# Designing a minibinder against a PTS EIIA type-2 domain

The binder, a helical protein of 74 residues, covered a mixed surface on its target, a bacterial PTS EIIA type-2 domain-containing protein. Helical leucines lay among lysines and arginines, beside loops bearing isoleucines. All structures and outcomes here were computed rather than measured, and real binding may differ.

Target sequence: MELSEFISPQLTKLELSSTTKLDAIKELIDMLDTAGYLTDADAFLKSVLEREKVGSTGIGKGIAIPHSRTSTVREVVVAIGRSSAGIEFEALDNRPVHLVFLIAAPIESGGLYLKALARLSRLLRYQEFRTELMEAESVDEIIKIISAEEK

Starting binder: QHRLELREFIRALERARRNTTDEEERDAIREIEDLAALAEEEEEDEEEDEDDDDRRFAQAILQIFFDDFAELAQ

A model of the two together, with the target as the first chain:
């Protein structure tokens, strides 16, 4: 299983228009819903926000990984959004978020969901990876950067 | 909400890896174990270091997995 199986240009937004946590999550959920991955976008939003209450997924260094596993999701997918301006995401390091990875999964996808999250989190530790994503000039380039880091 | 000591979390990960029958879950747990080992090393190196941000980042990632891992055990 490769991360590239869960991402696509159609689920990647080069520049989010949102500046807050709620609006950024909604923007990415609207993308997933339009693409047909959700049976109930409002229920999924509620589930993601409930997970955020457990502990902020704004993990620092400009990264947020909001996520939820629910019956309203058809398959494991990752929606990606970048914000050069920054998003007020209540990140644990008190800095704006510039890259948002929204991970959506069905309930019965436990291992696959966990592996996608683990792989992405490992890559995001590397400053060069984060920098390449911020300097990318197109959604296709973002997809290439992520795919190239997989073996 | 539970917050585990890093060592207790690593032991729980090892147990979960042995007990799962899901290959993708087992692979994911191995990756999380590798992350936990790296985070443990960074904690030892924190005296004057500006690595506090790197340590907090690694700990935040691990906390996410702890929360999600408990959910998967249900």
């Amino acid at each position: 299983m490769e991360l590239s199986e869960f991402i696509s240009p159609q689920l990647t937004k080069l520049e989010l228009s949102s500046t807050t946590k709620l609006d950024a999550i909604k923007e990415l959920i609207d993308m997933l819903d339009t693409a047909g991955y959700l049976t109930d976008a409002d229920a999924f939003l509620k589930s993601v926000l409930e997970r955020e209450k457990v502990g902020s997924t704004g993990i620092g260094k400009g990264i947020a990984i909001p996520h939820s596993r629910t019956s309203t999701v058809r398959e494991v997918v990752v929606a990606i959004g970048r914000s050069s301006a920054g998003i007020e995401f209540e990140a644990l390091d008190n800095r704006p978020v510039h890259l948002v990875f929204l991970i959506a999964a069905p309930i019965e996808s436990g291992g696959l969901y966990l592996k996608a999250l683990a792989r992405l989190s490992r890559l995001l530790r590397y400053q060069e990876f984060r920098t390449e994503l911020m300097e990318a000039e197109s959604v296709d380039e973002i997809i290439k950067i992520i795919s190239a880091e997989e073996k | 909400q539970h917050r585990l000591e890093l060592r207790e979390f690593i032991r729980a990960l090892e147990r979960a890896r042995r007990n799962t029958t899901d290959e993708e879950e087992r692979d994911a747990i191995r990756e999380i174990e590798d992350l936990a080992a790296l985070a443990e090393e960074e904690e030892e190196d924190e005296e004057e270091d500006e690595d506090d941000d790197d340590r907090r980042f690694a700990q935040a990632i691990l906390q996410i997995f702890f929360d999600d891992f408990a959910e998967l055990a249900q």

Throughout, substituted residues belong to the binder and their contact partners to the target. The starting design was the first running best.

Variant 1. In E31V/D54E/F65V/L72Y, Glu31 had formed salt bridges with target Arg119 and Arg122, and Asp54 with Lys61. Phe65 had covered Leu114, Leu117, Ala118 and Ser121, while Leu72 had grazed Arg69. The model predicted impaired binding, and the variant was dropped. Glu54 bridged Lys61 and Arg125 and Tyr72 met Arg69, but Val65 reached only Leu114. Val31 lost both salt bridges, a plausible cost on this basic surface.

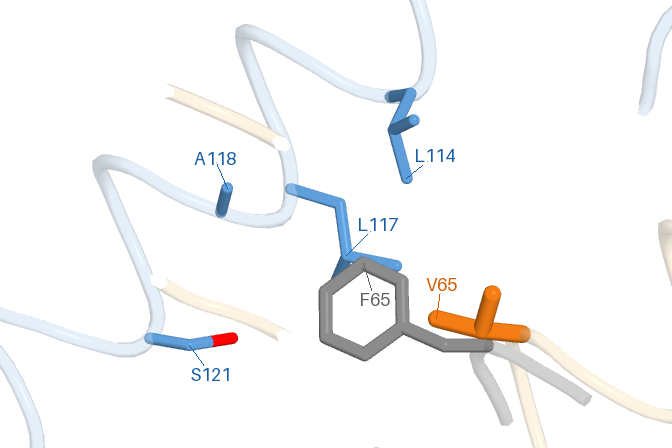
F65V with target Leu114, Leu117, Ala118 and Ser121, showing the old side chain in gray, the new in orange and target residues in blue. The close-ups each come from a single predicted structure, whose polar contacts are dashed; some don't hold up in repeat predictions, and the text doesn't count them.

Variant 2. A28G/D67Y replaced Ala28, which had rested against target Leu114 and Lys115, and Asp67, which had touched Val54. Our calculations indicated that the pair favored complex formation, making it the running best. Gly28 only skimmed the target, whereas Tyr67 lay against both Arg51 and Val54. The ring's broader surface may have helped.

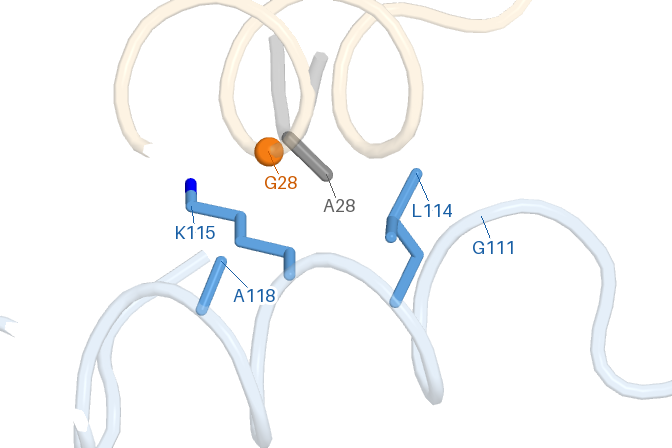
A28G with target Gly111, Leu114, Lys115 and Ala118.

Variant 3. Before L35A/E42D/D68V, Leu35 had touched target Arg125, Glu42 had lacked a steady partner, and Asp68 had made polar bonds to Arg51, His67 and Arg69. The variant was predicted to bind more favorably than the running best and replaced it. Ala35 met Ala118, Asp42 paired with Arg125, and Val68 nestled against Tyr113, Leu114 and Leu117. Hydrophobic burial may have outweighed the lost polar bonds, though no substitution was tested alone.

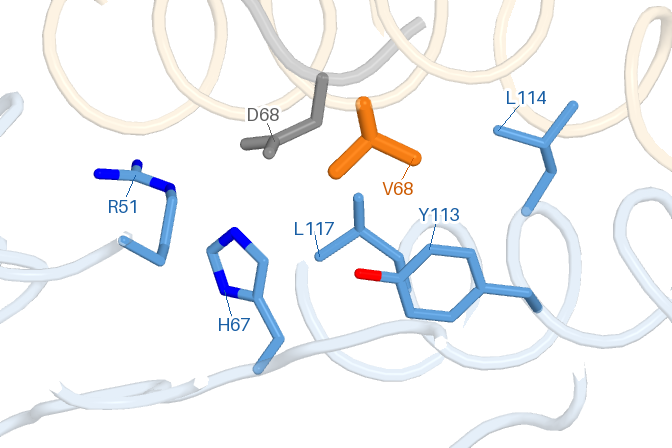
D68V with target Arg51, His67, Tyr113, Leu114 and Leu117.

Variant 4. I32L/D54S changed Ile32, which had contacted target Leu114, Leu117 and Ala118, and Asp54, the salt-bridge partner of Lys61. Model output predicted improved binding, and both were kept. Leu32 retained only Leu114, and Ser54 hydrogen-bonded to Lys61. These sparser contacts did not explain the gain.

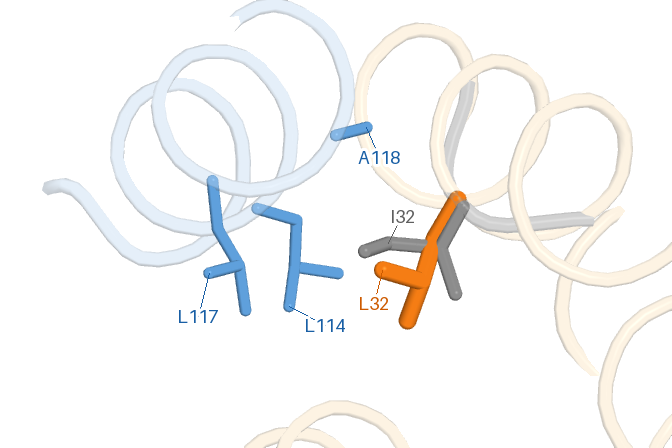
I32L with target Leu114, Leu117 and Ala118.

Variant 5. In T20E/I29L/A39L/I61L, Thr20 and Ala39 had made no lasting contact, Ile29 had brushed target Leu114, and Ile61 had touched Ile59 and Ser121. Calculations indicated that the set favored the complex, so it was carried forward. Leu29 settled against Leu114 and Leu39 against Arg125, Leu61 kept the same partners, and Glu20 stayed free. Binder Glu25 also gained a hydrogen bond to the Gly111 backbone. Fuller packing along the target helix probably contributed.

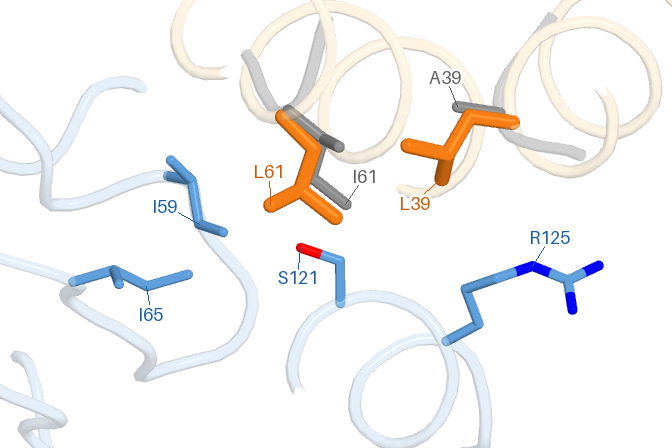
I61L and A39L with target Ile59, Ile65, Ser121 and Arg125.

Variant 6. A60G/L72V shortened Ala60, which had touched target Ile59, and Leu72, which had met Arg69, Gly110 and Leu114. The variant was expected to bind about as favorably as the running best, which stood. Val72 added Tyr113, while Gly60 nearly lost Ile59. The changes may have offset each other.

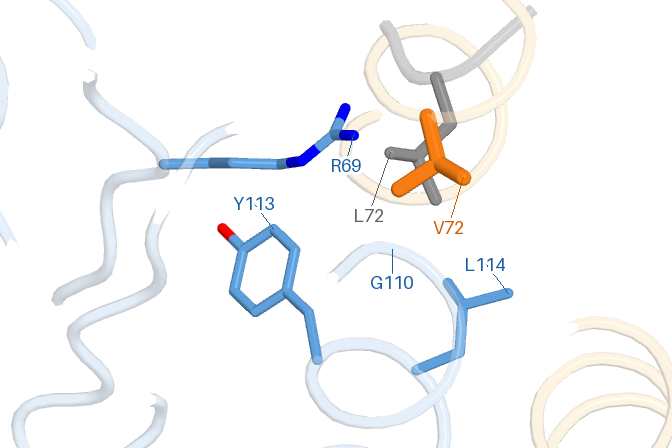
L72V with target Arg69, Gly110, Tyr113 and Leu114.

Variant 7. A35L/L39K altered Ala35, seated against target Ala118 and Arg122, and Leu39, which had leaned on Arg125. The model predicted greatly impaired binding, and the pair was discarded. Leu35 found no new partners, Lys39 held none, and binder Leu38 lost Arg122. Crowding at position 35 and a positive charge near the target's arginines were both plausible causes.

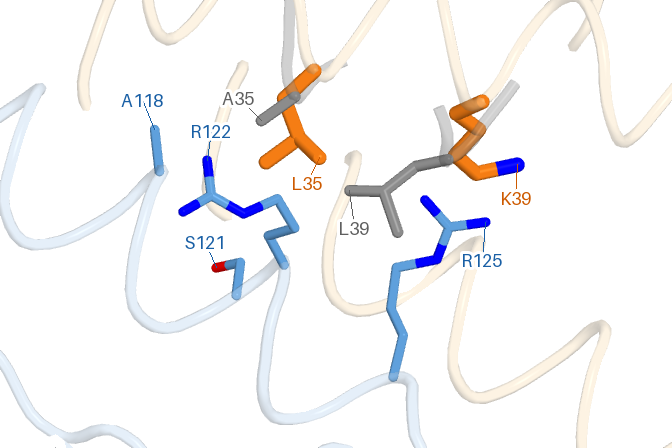
A35L/L39K with target Ala118, Ser121, Arg122 and Arg125.

Variant 8. Before D51Q/L61W, Asp51 in the binder's loop had paired with target Lys61, and Leu61 had touched Ile59 and Ser121. Our calculations found the pair roughly neutral toward complex formation, and it was not kept. Trp61 additionally reached Ile65, Leu117, Leu120 and Leu124, while Gln51 lost the salt bridge. That loss may have cancelled any benefit from the larger ring.

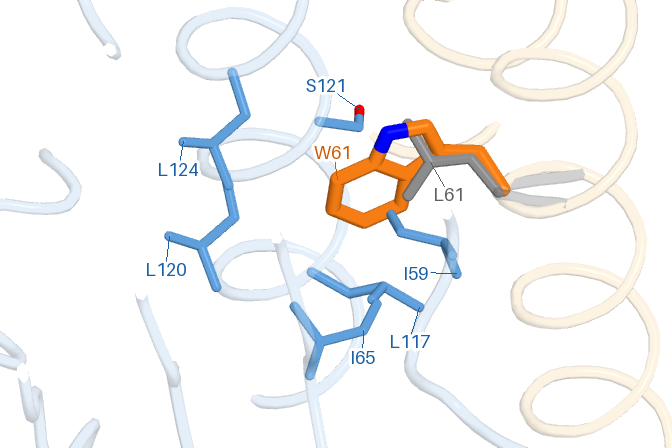
L61W with target Ile59, Ile65, Leu117, Leu120, Ser121 and Leu124.

Variant 9. In E25N/S54Y/F65M, Glu25 had hydrogen-bonded to target Gly111 and Ser54 to Lys61, while Phe65 had covered Leu117 and Ser121. In simulations, the variant was predicted to bind about as well as the running best and was set aside. Asn25 preserved the backbone bond, Tyr54 lay against Lys61, and Met65 kept Leu117, suggesting that the replacements did similar work.

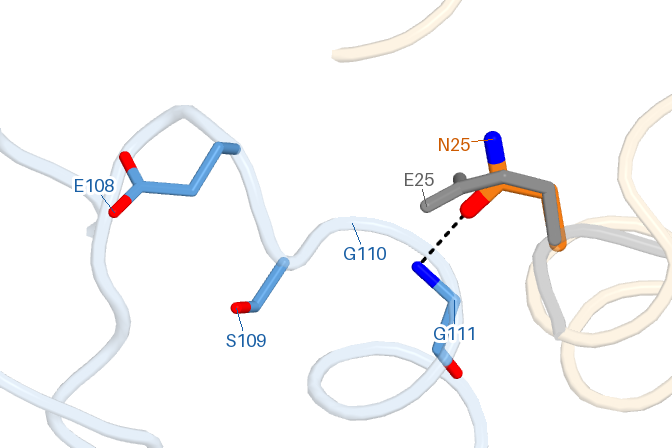
E25N with target Glu108, Ser109, Gly110 and Gly111.

Variant 10. D49E/A60G/F65M/L72V changed the unengaged Asp49 along with Ala60, Phe65 and Leu72, whose partners included target Ile59, Leu117 and Arg69, respectively. Model output predicted essentially unaltered binding, so the running best remained. Glu49 stayed free, Gly60 and Met65 made only glancing contact, and Val72 added Tyr113. Small gains and losses apparently balanced.

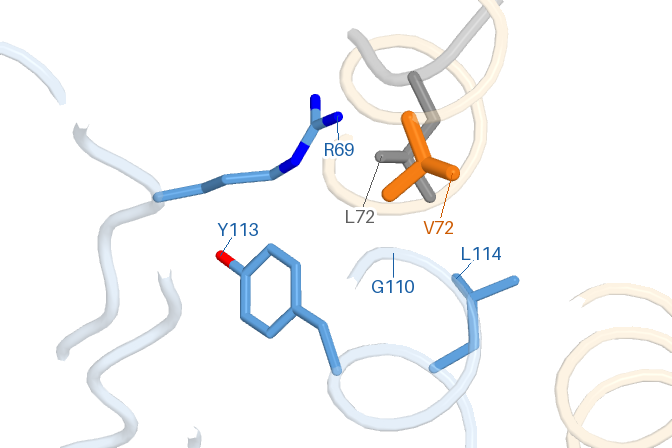
L72V beside target Arg69, Gly110, Tyr113 and Leu114.

Variant 11. Before E31W/D42Y/Y67Q/E71W, Glu31 had bridged target Arg119 and Arg122, and Asp42 had bridged Arg125. Tyr67 had covered Arg51 and Val54, and Glu71 had grazed Arg69 and Tyr113. Calculations indicated that the set strongly disfavored the complex, and it was rejected. Trp31 and Tyr42 still touched the arginines, while Gln67 and Trp71 met Arg51. Aromatic packing probably could not replace the salt bridges, although losing Tyr67 may also have mattered.

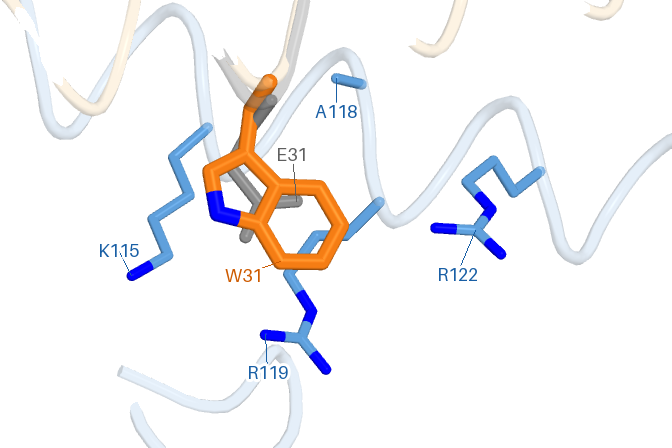
E31W with target Lys115, Ala118, Arg119 and Arg122.

Variant 12. E31D/F57L shortened Glu31, the partner of target Arg119 and Arg122, and Phe57, which had spanned Ile59, Gly60, Lys61, Ile63 and Leu124. The variant was computed to bind about as favorably as the running best and was not adopted. Asp31 bridged Lys115 and Arg119, and Leu57 kept Ile59 and Lys61. Preserving an acid and a hydrophobic side chain seemed sufficient.

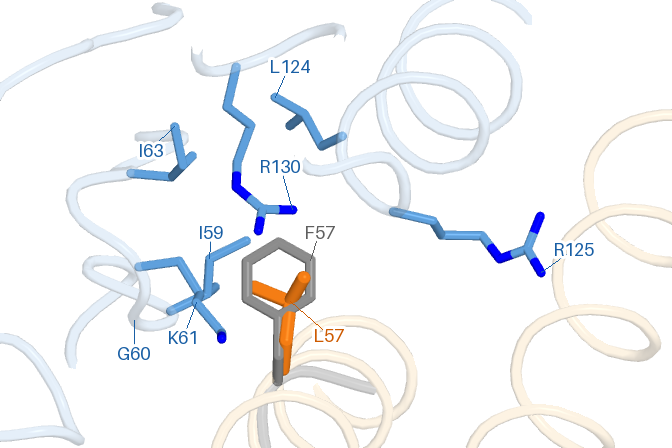
F57L with target Ile59, Gly60, Lys61, Ile63 and Leu124.

Variant 13. In E25M/F57G/L61Q/I64T, Glu25 had bonded to target Gly111, Phe57 and Leu61 had shared Ile59, and Ile64 had contacted Thr57, His67 and Leu117. The model predicted impaired binding, and the set was dropped. Met25 lost the hydrogen bond, Gly57 scarcely reached the target, and Gln61 kept only Ile59. Thr64 gained a hydrogen bond to Arg51, but this probably could not repay the loss of so much nonpolar surface.

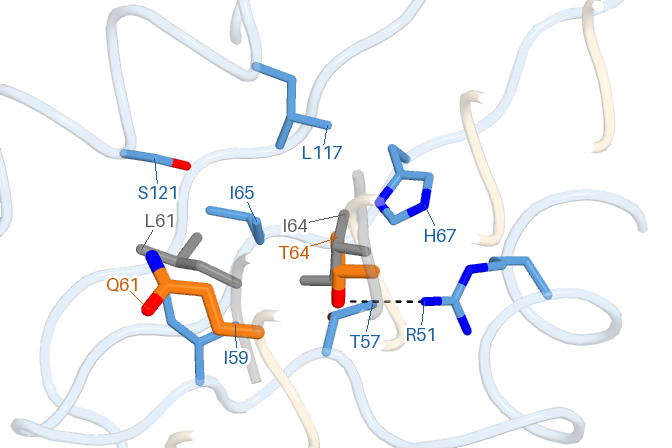
I64T and L61Q with target Arg51, Thr57, Ile59, His67 and Leu117.

Variant 14. E46A/E71D replaced Glu46, which had no steady partner, and Glu71, which had only brushed target Arg69 and Tyr113. Our calculations indicated that the pair favored complex formation, and it became the running best. Asp71 formed a salt bridge and a backbone hydrogen bond with Arg69, and binder Leu38 gained Arg125. The shorter acid likely suited Arg69, though Ala46, still out of contact, could have helped indirectly.

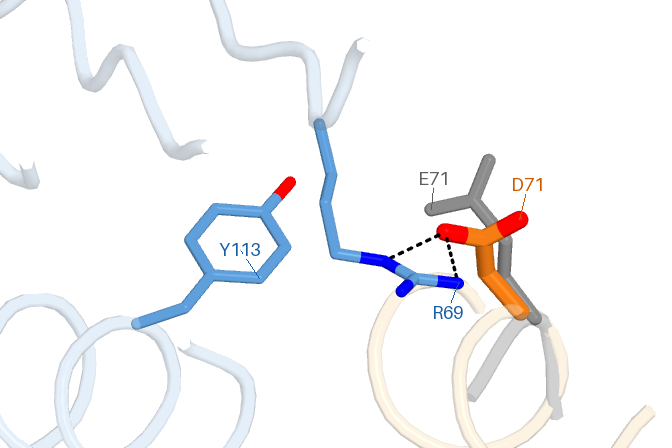
E71D with target Arg69 and Tyr113.

Variant 15. E24A/F65A trimmed Glu24, which had touched target Leu112, and Phe65, which had covered Leu117 and Ser121. In simulations, the variant was predicted to bind about as favorably as the running best, which was retained. Ala24 merely grazed Gly111, and Ala65 Leu117, suggesting that neither larger side chain was essential.

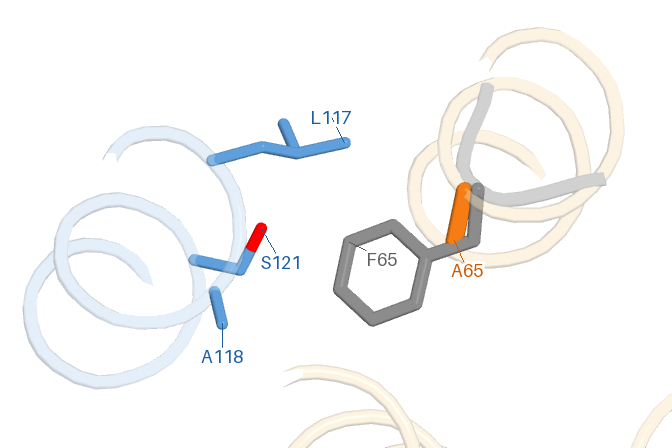
F65A with target Leu117, Ala118 and Ser121.

Variant 16. A60G/F69V changed Ala60, which had rested on target Ile59, and Phe69, which had no stable target contact. Model output predicted impaired binding, and neither was kept. Gly60 skimmed Ile59, and Val69 skimmed Leu114. Because A60G had appeared in neutral variants, Phe69 may have supported the binder's fold, but the contacts left the cause unclear.

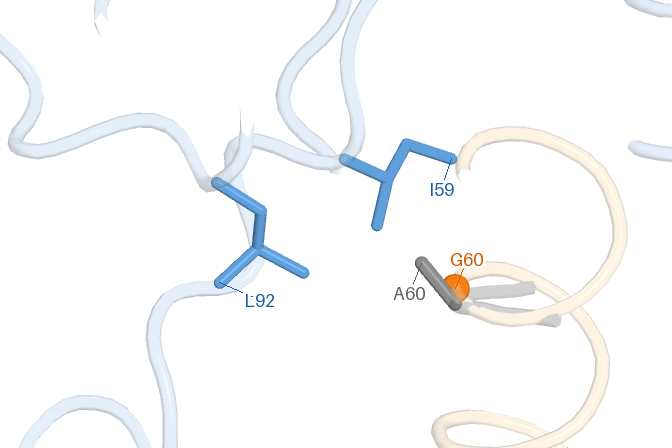
A60G with target Ile59 and Leu92.

Variant 17. E50G/R56I replaced Glu50, free in the binder's loop, and Arg56, which had lightly touched target Ile59. Calculations found the pair about neutral toward complex formation, and the running best stood. Gly50 remained unengaged and Ile56 met Leu92, a contact perhaps too peripheral to matter.

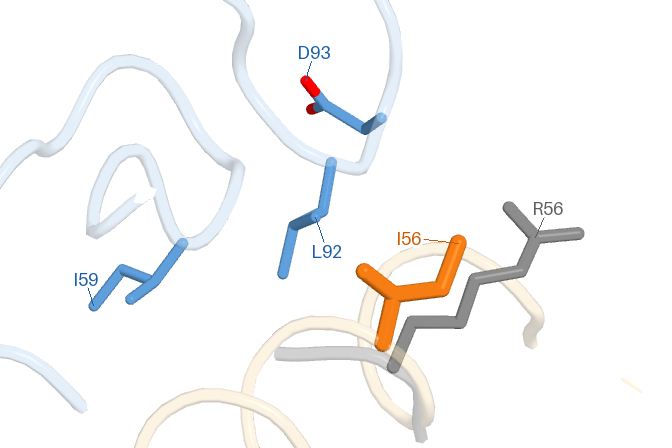
R56I with target Ile59, Leu92 and Asp93.

The overall best design was variant 14, which also carried the substitutions of variants 2, 3, 4 and 5. It was predicted to bind far better than the start, with a confidently modelled interface.

Final binder: QHRLELREFIRALERARRNETDEEERDGLRELEDAAALLEEDEEDAEEDEDDDSRRFAQALLQIFFYVFADLAQ

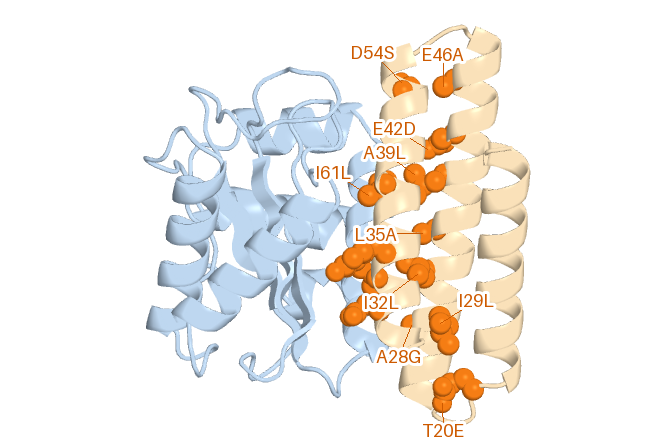
The final complex, with the target in pale blue, the binder in pale orange and side chains that differ from the start as orange spheres.

The predictions favored a nonpolar center, with binder Phe57, Leu61, Ile64 and Val68 covering the surface from target Ile59 to Tyr113 and Leu117. They also favored leucines at binder positions 29, 32 and 39 along the target helix, small residues at 28 and 35, and Tyr67 against target Arg51 and Val54. Around this center, acids at binder positions 31, 42 and 71 matched target Arg119, Arg125 and Arg69. Position 57 tolerated leucine, and position 65 even alanine. Since substitutions always came in groups, these preferences remained inferences. The predictions argued against replacing the acids at 31 and 42 with hydrophobic residues, combining bulk at 35 with lysine at 39, and stripping the center to glycine and polar side chains.